# Designing a minibinder for a Setaria italica GAF domain-containing protein

This site on a GAF domain-containing protein from Setaria italica mixes leucines and tyrosines with charged side chains. A binder must cover the greasy surfaces without leaving buried polar groups short of partners.

Target sequence: MQDTLHARICKSVVAVSIKKNVYTEGTVVLVTPNFAYIIADSYYFRKNKDVTEVTIVLPNTKKVVLQLGRVKLFQNVACIRCFDPTPGQDSWLEELVGMDLCEQIQENDKVFTFSDNNNKKLLTPGRIILIEDKTFDHNCASDLYSCCGAPVINEAGQFVGMCTKLTDGYLTAVKAKEVAQMIDNAEKRTHTTIADTLQNLRQ

Starting binder, 83 residues: GFEELDKALEDAIAKPSNKAERRAIANKLKAQLRKYVGKRPSSLSDHISDYIDDAANKTKNSAEFRAKLRGLRGFLRRVKKNQ

Predicted starting complex, target first:
């Protein structure tokens, strides 16, 4: 993996917390001048219905606190629209890089998961084992401490899915296509393709 | 740590079990998982705990239960290999 791609990926992964000492990984999938979309594992969001806030820990360790009304849940994905209430120079959004989404996957494609074991920030290799309608399974070896919500990436450094849970001995990821659909639905931008919607939001 | 959890999985896979035994095995495996991950649970370790429960409660027979545990053991061995 090229050093430039690794550095970019490190700016696309955040920590997500809904209460003290409860963390999961999050992936930045879109950044605009005014907001970002971050996806994370929905597990703790589903188990903690009384939580009203979510904290995002940025790559530079700065924290952003959001109200839960900006979180949408789909299967095992929490989709979080992070808004900068103080737009202008030195916005915390400038610390983030959105992943380049790729909807094209095939069985046996080489992929990587992100590992943040002791801040080493390593990509762990594997292959796609099985592709289903909205998910795929892969055999990347992951860290038990920092896996769910992290990106699954192809050899070109593109985001192909978000890692969620263990299924029959393999890790399952939600496809990038489903993530793009979630963002499109959240923005209510009818009559455009998902690709066009993402392009327009990045302007 | 890992060796105790791996041995518990090996023992659970080695022989058939009835429904009550599968629940007891699941409780033992979850306890060993907690010892392995320590004070820092994650959403993945909690998902794995649910996976173990589902293996005991939602599979139809010992063969399916043991197959689920073989999958978990394989995953954990891949995690260990990459440490």
């Amino acid at each position: 993996m090229q050093d430039t791609l690794h550095a970019r990926i490190c700016k696309s992964v955040v920590a997500v917390s809904i209460k003290k000492n409860v963390y999961t990984e999050g992936t930045v999938v879109l950044v605009t001048p005014n907001f970002a979309y971050i996806i994370a594992d929905s597990y703790y969001f589903r188990k903690n219905k009384d939580v009203t806030e979510v904290t995002i820990v940025l790559p530079n360790t700065k924290k952003v606190v959001l109200q839960l009304g900006r979180v949408k849940l789909f299967q095992n994905v929490a989709c979080i629209r992070c808004f900068d209430p103080t737009p202008g120079q030195d916005s915390w959004l400038e610390e983030l890089v959105g992943m380049d989404l790729c909807e094209q996957i095939q069985e046996n494609d080489k992929v990587f998961t992100f590992s943040d074991n002791n801040n080493k920030k390593l990509l762990t290799p594997g292959r796609i084992i099985l592709i289903e309608d909205k998910t795929f399974d892969h055999n990347c070896a992951s860290d038990l401490y920092s896996c769910c919500g992290a990106p699954v990436i192809n050899e070109a450094g593109q985001f192909v899915g978000m890692c969620t849970k263990l299924t029959d001995g393999y890790l399952t990821a939600v496809k990038a296509k489903e993530v793009a659909q979630m963002i499109d639905n959240a923005e209510k931008r009818t009559h455009t393709t998902i690709a066009d919607t993402l392009q327009n939001l990045r302007q | 740590g890992f060796e105790e959890l791996d041995k518990a999985l090996e023992d659970a896979i080695a022989k058939p079990s009835n429904k009550a035994e599968r629940r007891a095995i699941a409780n033992k495996l979850k306890a060993q998982l907690r010892k392995y991950v320590g004070k820092r649970p994650s959403s993945l370790s909690d998902h794995i705990s649910d996976y173990i429960d589902d293996a005991a409660n939602k599979t139809k027979n010992s063969a399916e239960f043991r197959a689920k545990l073989r999958g978990l053991r394989g995953f954990l061995r891949r995690v260990k290999k990459n440490q």

All structures and binding outcomes here are computed predictions, not measurements. Each design modifies the working design, meaning the best so far, and is compared with it.

## Design 1

Problem: Binder S43, in helix 3, hydrogen-bonds to target T24, D41 and, through its backbone, Y44. Does S43->V help or hurt predicted binding?

Solution: It helps, and joins the working design. Valine trades those bonds for packing against target T24, D41, Y43, Y44 and C148, suggesting that a compact nonpolar group fills this spot better.

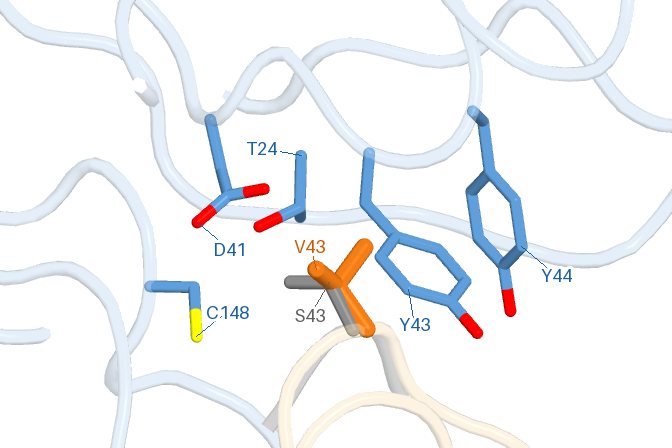
S43->V beside target D41, Y43 and Y44, with the old side chain gray, the new one orange and target residues blue. Here and below, any dashes link polar atoms that lie close in one sampled model; some don't hold up in repeat predictions, and the text doesn't count them.

## Design 2

Problem: Binder L76, in helix 4, rests against target L144. Does predicted binding fall after L76->M?

Solution: No, it stays about level, so L76 remains. Methionine touches target L144, as binder V79 now does. Either greasy side chain seems adequate.

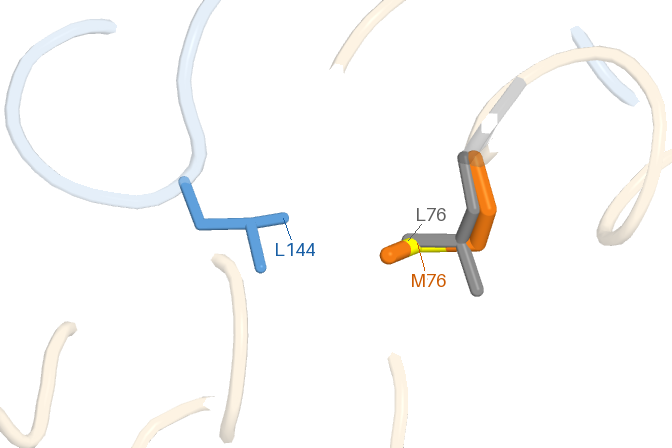
L76->M beside target L144.

## Design 3

Problem: Binder Y36, in helix 2, also contacts target L144. How does Y36->W rate for predicted binding?

Solution: Most likely neutral, and Y36 stays. Tryptophan keeps the contact. Binder V37 gains a backbone hydrogen bond to target Y145 while binder L76 leaves target L144, perhaps an even trade.

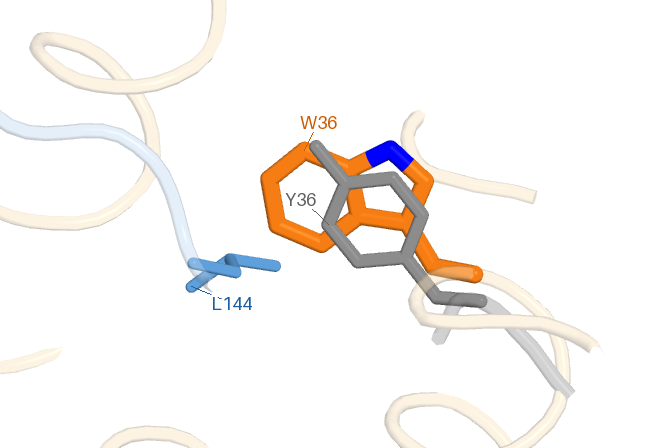
Y36->W beside target L144.

## Design 4

Problem: Binder loop residue S42 hydrogen-bonds to target Y44 and L144. Binder V43 sits against target D41 and Y44, and binder L44 against target L144, C147, C148 and L171. Are S42->Y, V43->F and L44->F together an upgrade?

Solution: No, a large predicted downgrade, and they are dropped. The rings at 42 and 43 reach target Y23, but the serine's bonds vanish and position 44 loses target L171. Crowding is plausible, though no single substitution can be blamed.

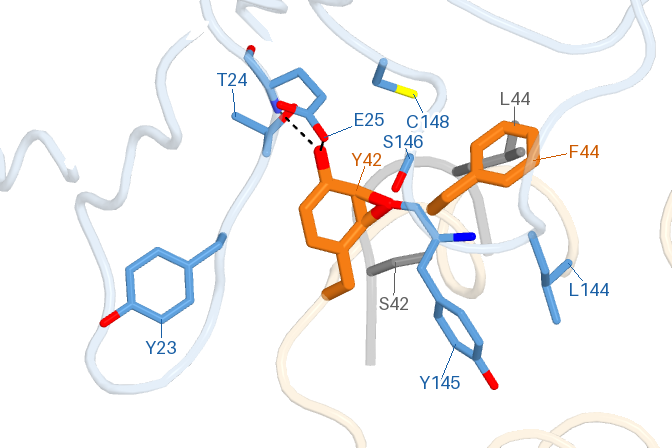
S42->Y and L44->F near target Y23, L144 and Y145.

## Design 5

Problem: Binder H47, in helix 3, hydrogen-bonds to target D41 and touches target Y43 and K165. With H47->L as the only difference, would predicted binding remain the same?

Solution: No, it drops sharply, so H47 stays. Leucine still meets target Y43 and K165 but cannot bond to D41, probably leaving that carboxylate short of a partner.

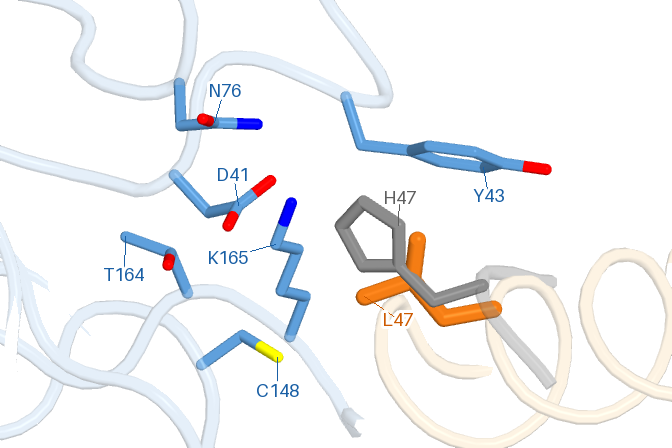
H47->L near target D41, Y43 and K165.

## Design 6

Problem: Binder D50, in helix 3, hydrogen-bonds to target Y43. Does D50->R help or hurt modelled binding?

Solution: It hurts, and D50 is retained. Arginine loses the bond and brings positive charge near target K165, which likely repels it.

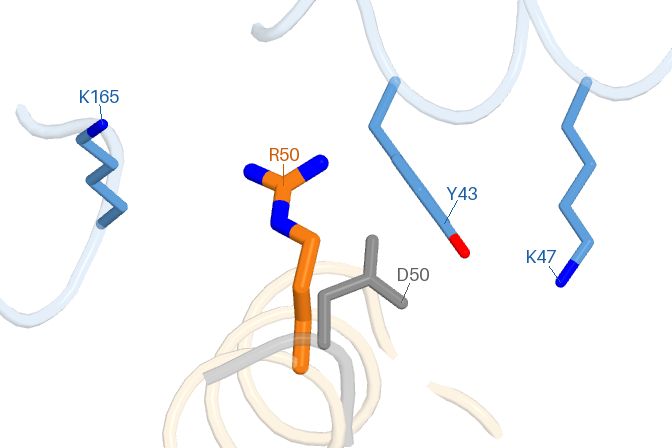
D50->R near target Y43 and K165.

## Design 7

Problem: Binder R78, in helix 4, hydrogen-bonds to the backbone of target G169. Does predicted binding go down after R78->Y?

Solution: No, it rises, and Y78 is carried forward. Tyrosine lies against target N139 and bonds to its backbone. Binder I48, F75 and V79 gain contacts with target L166, A141 and S142 respectively, so better seating may contribute.

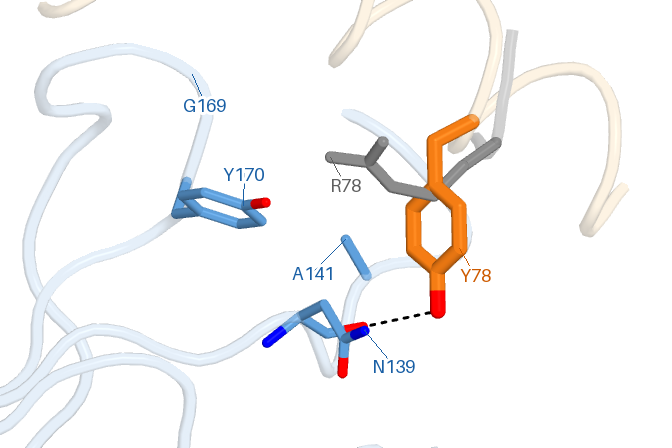
R78->Y near target N139 and G169.

## Design 8

Problem: Binder Q32 and L33, in helix 2, make no lasting target contact, while binder H47 bonds to target D41. How do Q32->K, L33->F and H47->Y together rate for predicted binding?

Solution: Most likely beneficial, and all three enter the working design. Binder K32 stays out of steady contact, while F33 reaches target L144. Binder Y47 hydrogen-bonds to target D41, R46 and N76, with its ring against target Y43, C148 and K165. Either aromatic could explain the gain, since neither substitution is tested alone.

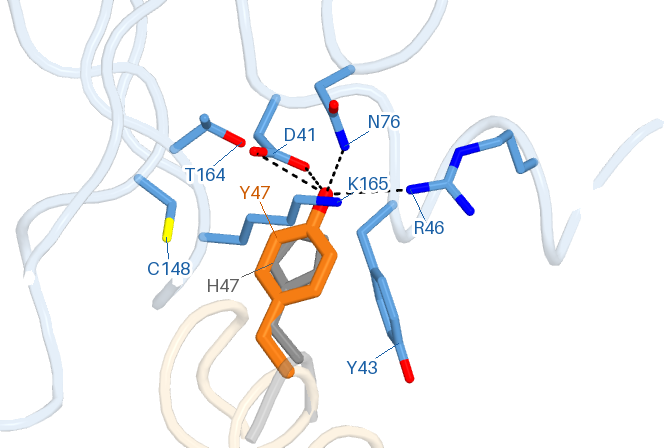
H47->Y among target D41, R46 and N76.

## Design 9

Problem: Binder Y47 now bonds to target D41, R46 and N76. Is Y47->M an upgrade?

Solution: No, a steep predicted downgrade, so Y47 stays. Methionine contacts target Y43, C148, T164 and K165 but makes none of those bonds. As with leucine, packing alone appears insufficient.

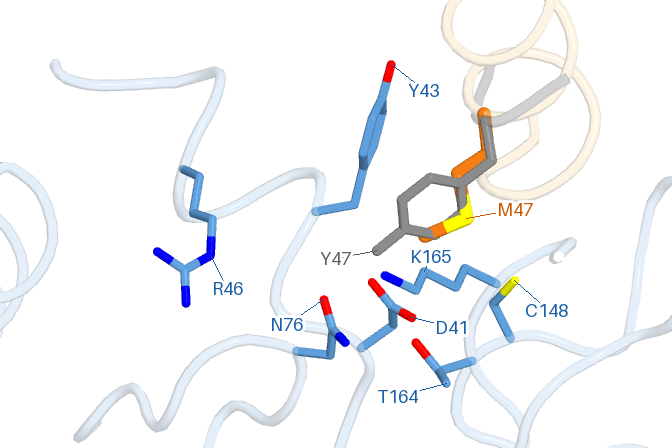
Y47->M near target D41, Y43 and K165.

## Design 10

Problem: Binder V43 nestles against target D41, Y43, Y44 and C148. With only V43->I changed, would predicted binding remain the same?

Solution: Yes, roughly, and V43 remains. Isoleucine keeps these contacts and adds target T24. The extra carbon apparently fits but offers little.

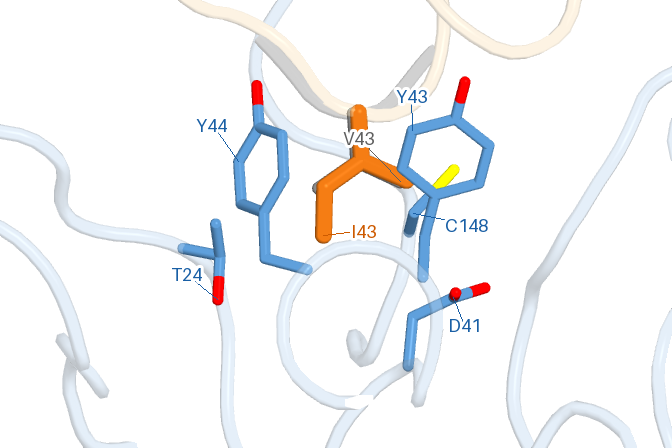
V43->I near target T24, Y44 and C148.

## Design 11

Problem: Binder V37 bonds through its backbone to target Y145, binder F75 covers target A141, L166, G169 and L171, and binder Y78 meets target N139. Do V37->W, F75->T and Y78->N help or hurt predicted binding?

Solution: They hurt greatly and are discarded. The binder cannot be placed reliably, so new contacts are unknown. Losing two helix 4 rings may remove important packing, but the tryptophan could also be responsible.

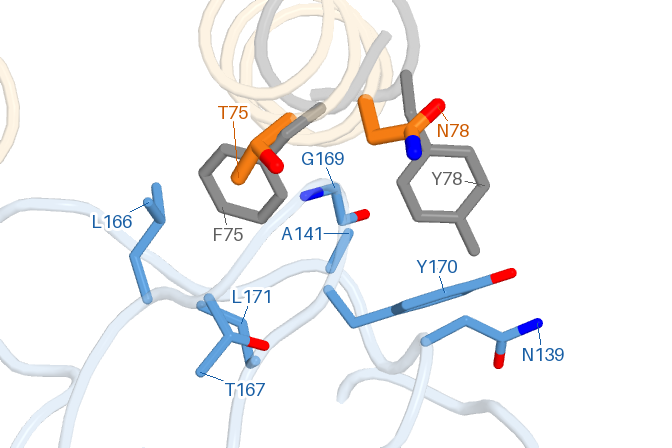
F75->T and Y78->N with target N139, L166 and L171.

## Design 12

Problem: Binder D46 hydrogen-bonds to target Y44, while binder L76 and V79 both touch target L144. Does predicted binding fall after D46->F, L76->W and V79->D?

Solution: Yes, steeply, and none is kept. Phenylalanine touches target Y43 and Y44 without the bond, and tryptophan stays on target L144. Aspartate leaves that leucine and bonds to the backbone of target S142. The lost bond, added bulk or charge beside a greasy patch could each contribute.

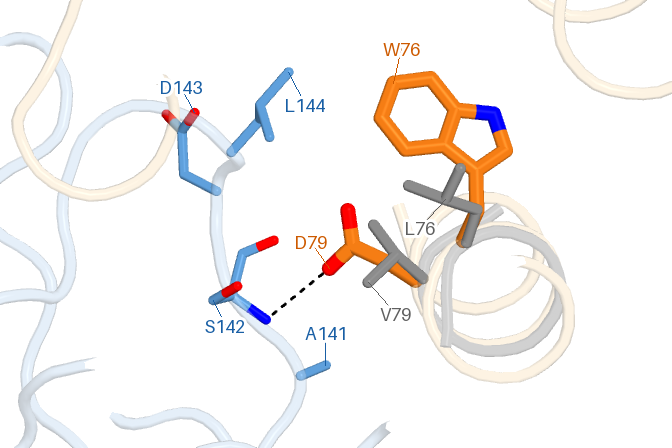
L76->W and V79->D near target S142 and L144.

## Design 13

Problem: From helix 3, binder Y47 links target D41, R46 and N76. How does Y47->P rate for predicted binding?

Solution: Most likely very harmful, so it is rejected. No trustworthy arrangement of the complex emerges. Proline lacks the aromatic ring and hydroxyl, and probably distorts the helix too.

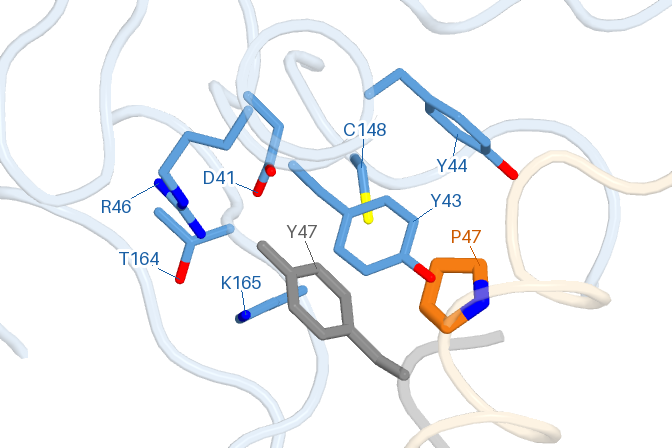
Y47->P with target D41, R46 and Y43.

## Design 14

Problem: Binder loop residue R40 leans on target Y145. Is R40->K an upgrade?

Solution: No, more of a predicted sidegrade, and R40 stays. Lysine holds no consistent target contact, suggesting that this one contributes little.

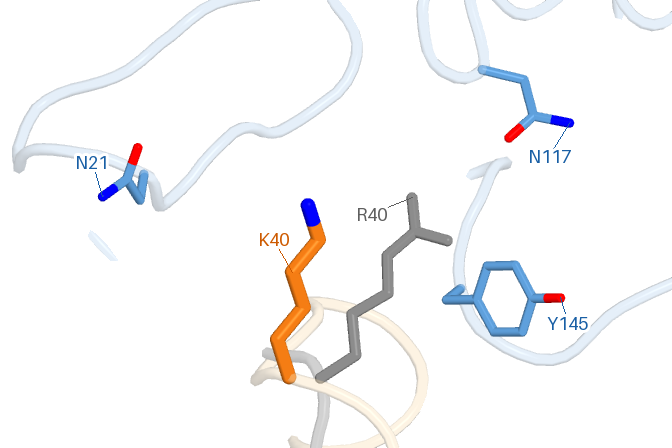
R40->K near target N21, N117 and Y145.

## Design 15

Problem: Binder Y47 bonds to acidic D41, basic R46 and neutral N76 on the target. With Y47->K alone, would predicted binding remain the same?

Solution: No, it decreases greatly, and Y47 is kept. Lysine forms a salt bridge with target D41 and bonds to the backbone of target T164, but loses target R46, N76, C148 and K165. Charge pairing apparently cannot replace a polar ring, perhaps because the neighbors include positive residues.

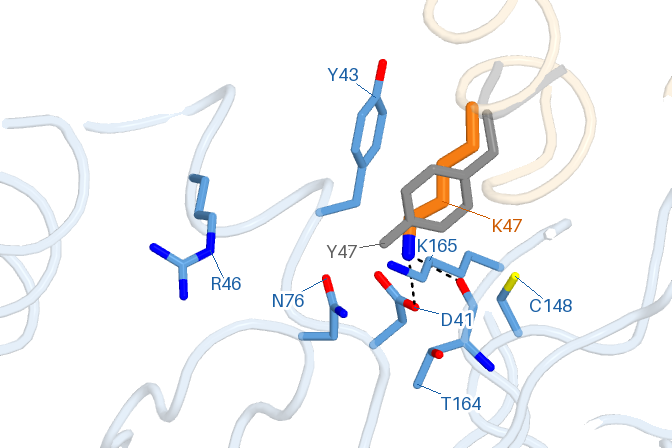
Y47->K among target D41, R46, T164 and K165.

## Design 16

Problem: Binder G71, in helix 4, only grazes target D168 and G169. Does G71->A help or hurt predicted binding?

Solution: Neither, so G71 remains. The added methyl meets target D168, apparently too small a contact to matter.

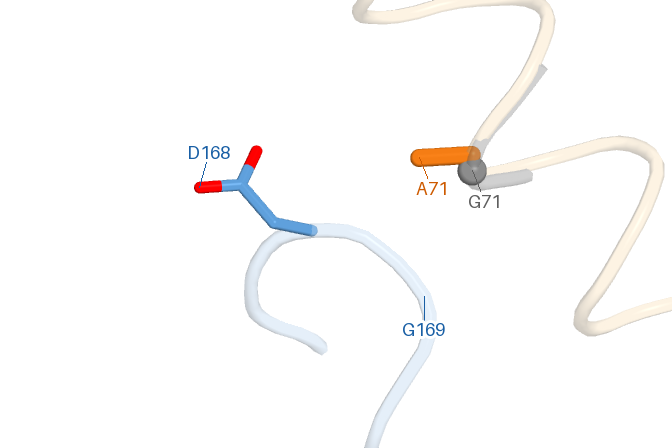
G71->A beside target D168 and G169.

## Design 17

Problem: Binder F33, in helix 2, lies against target L144. Does predicted binding drop after F33->P?

Solution: Yes, severely, and F33 stays. The binder's placement becomes uncertain. Since the earlier leucine here manages without steady target contact, helix disruption is a likelier cause than lost packing alone.

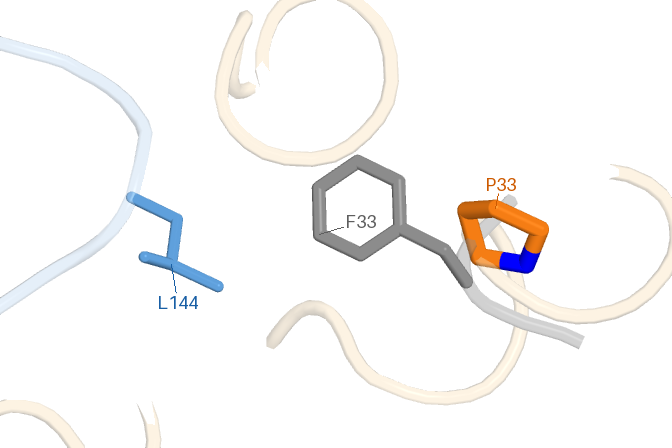
F33->P, laid onto the working design's pose, beside target L144.

## What this target wants

The best design overall is Design 8, which carries Q32->K, L33->F, S43->V, H47->Y and R78->Y. It is predicted to bind far better than the starting binder, with a confidently modelled interface.

Final sequence: GFEELDKALEDAIAKPSNKAERRAIANKLKAKFRKYVGKRPSVLSDYISDYIDDAANKTKNSAEFRAKLRGLRGFLRYVKKNQ

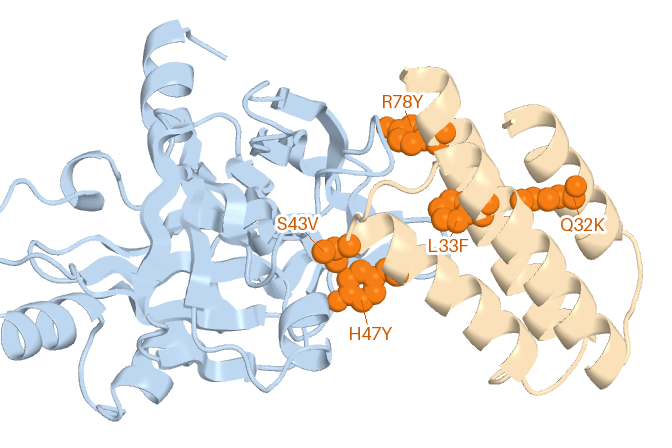
The final complex, with the target pale blue, the binder pale orange and side chains that differ from the start as orange spheres.

In binder helix 3, the predictions favor valine or isoleucine at 43 and a hydrogen-bonding ring at 47, where tyrosine reaches target D41, R46 and N76. At binder position 50, they prefer aspartate, bonded to target Y43, over arginine. In helix 4, they favor tyrosine at 78, against target N139.

The favored model also surrounds target L144 with binder F33, Y36, L44, L76 and V79, and covers target L166 and L171 with binder F75, although their individual contributions are less certain. Conservative swaps at binder positions 36, 40, 71 and 76 change little.

The predictions disfavor nonpolar chains or lysine at binder position 47, positive charge near target K165, and proline at helical positions 33 and 47. On the evidence of combined substitutions only, they also discourage filling 42 to 44 with aromatics, shrinking 75 and 78 while enlarging 37, and pairing bulk at 46 and 76 with an acid at 79.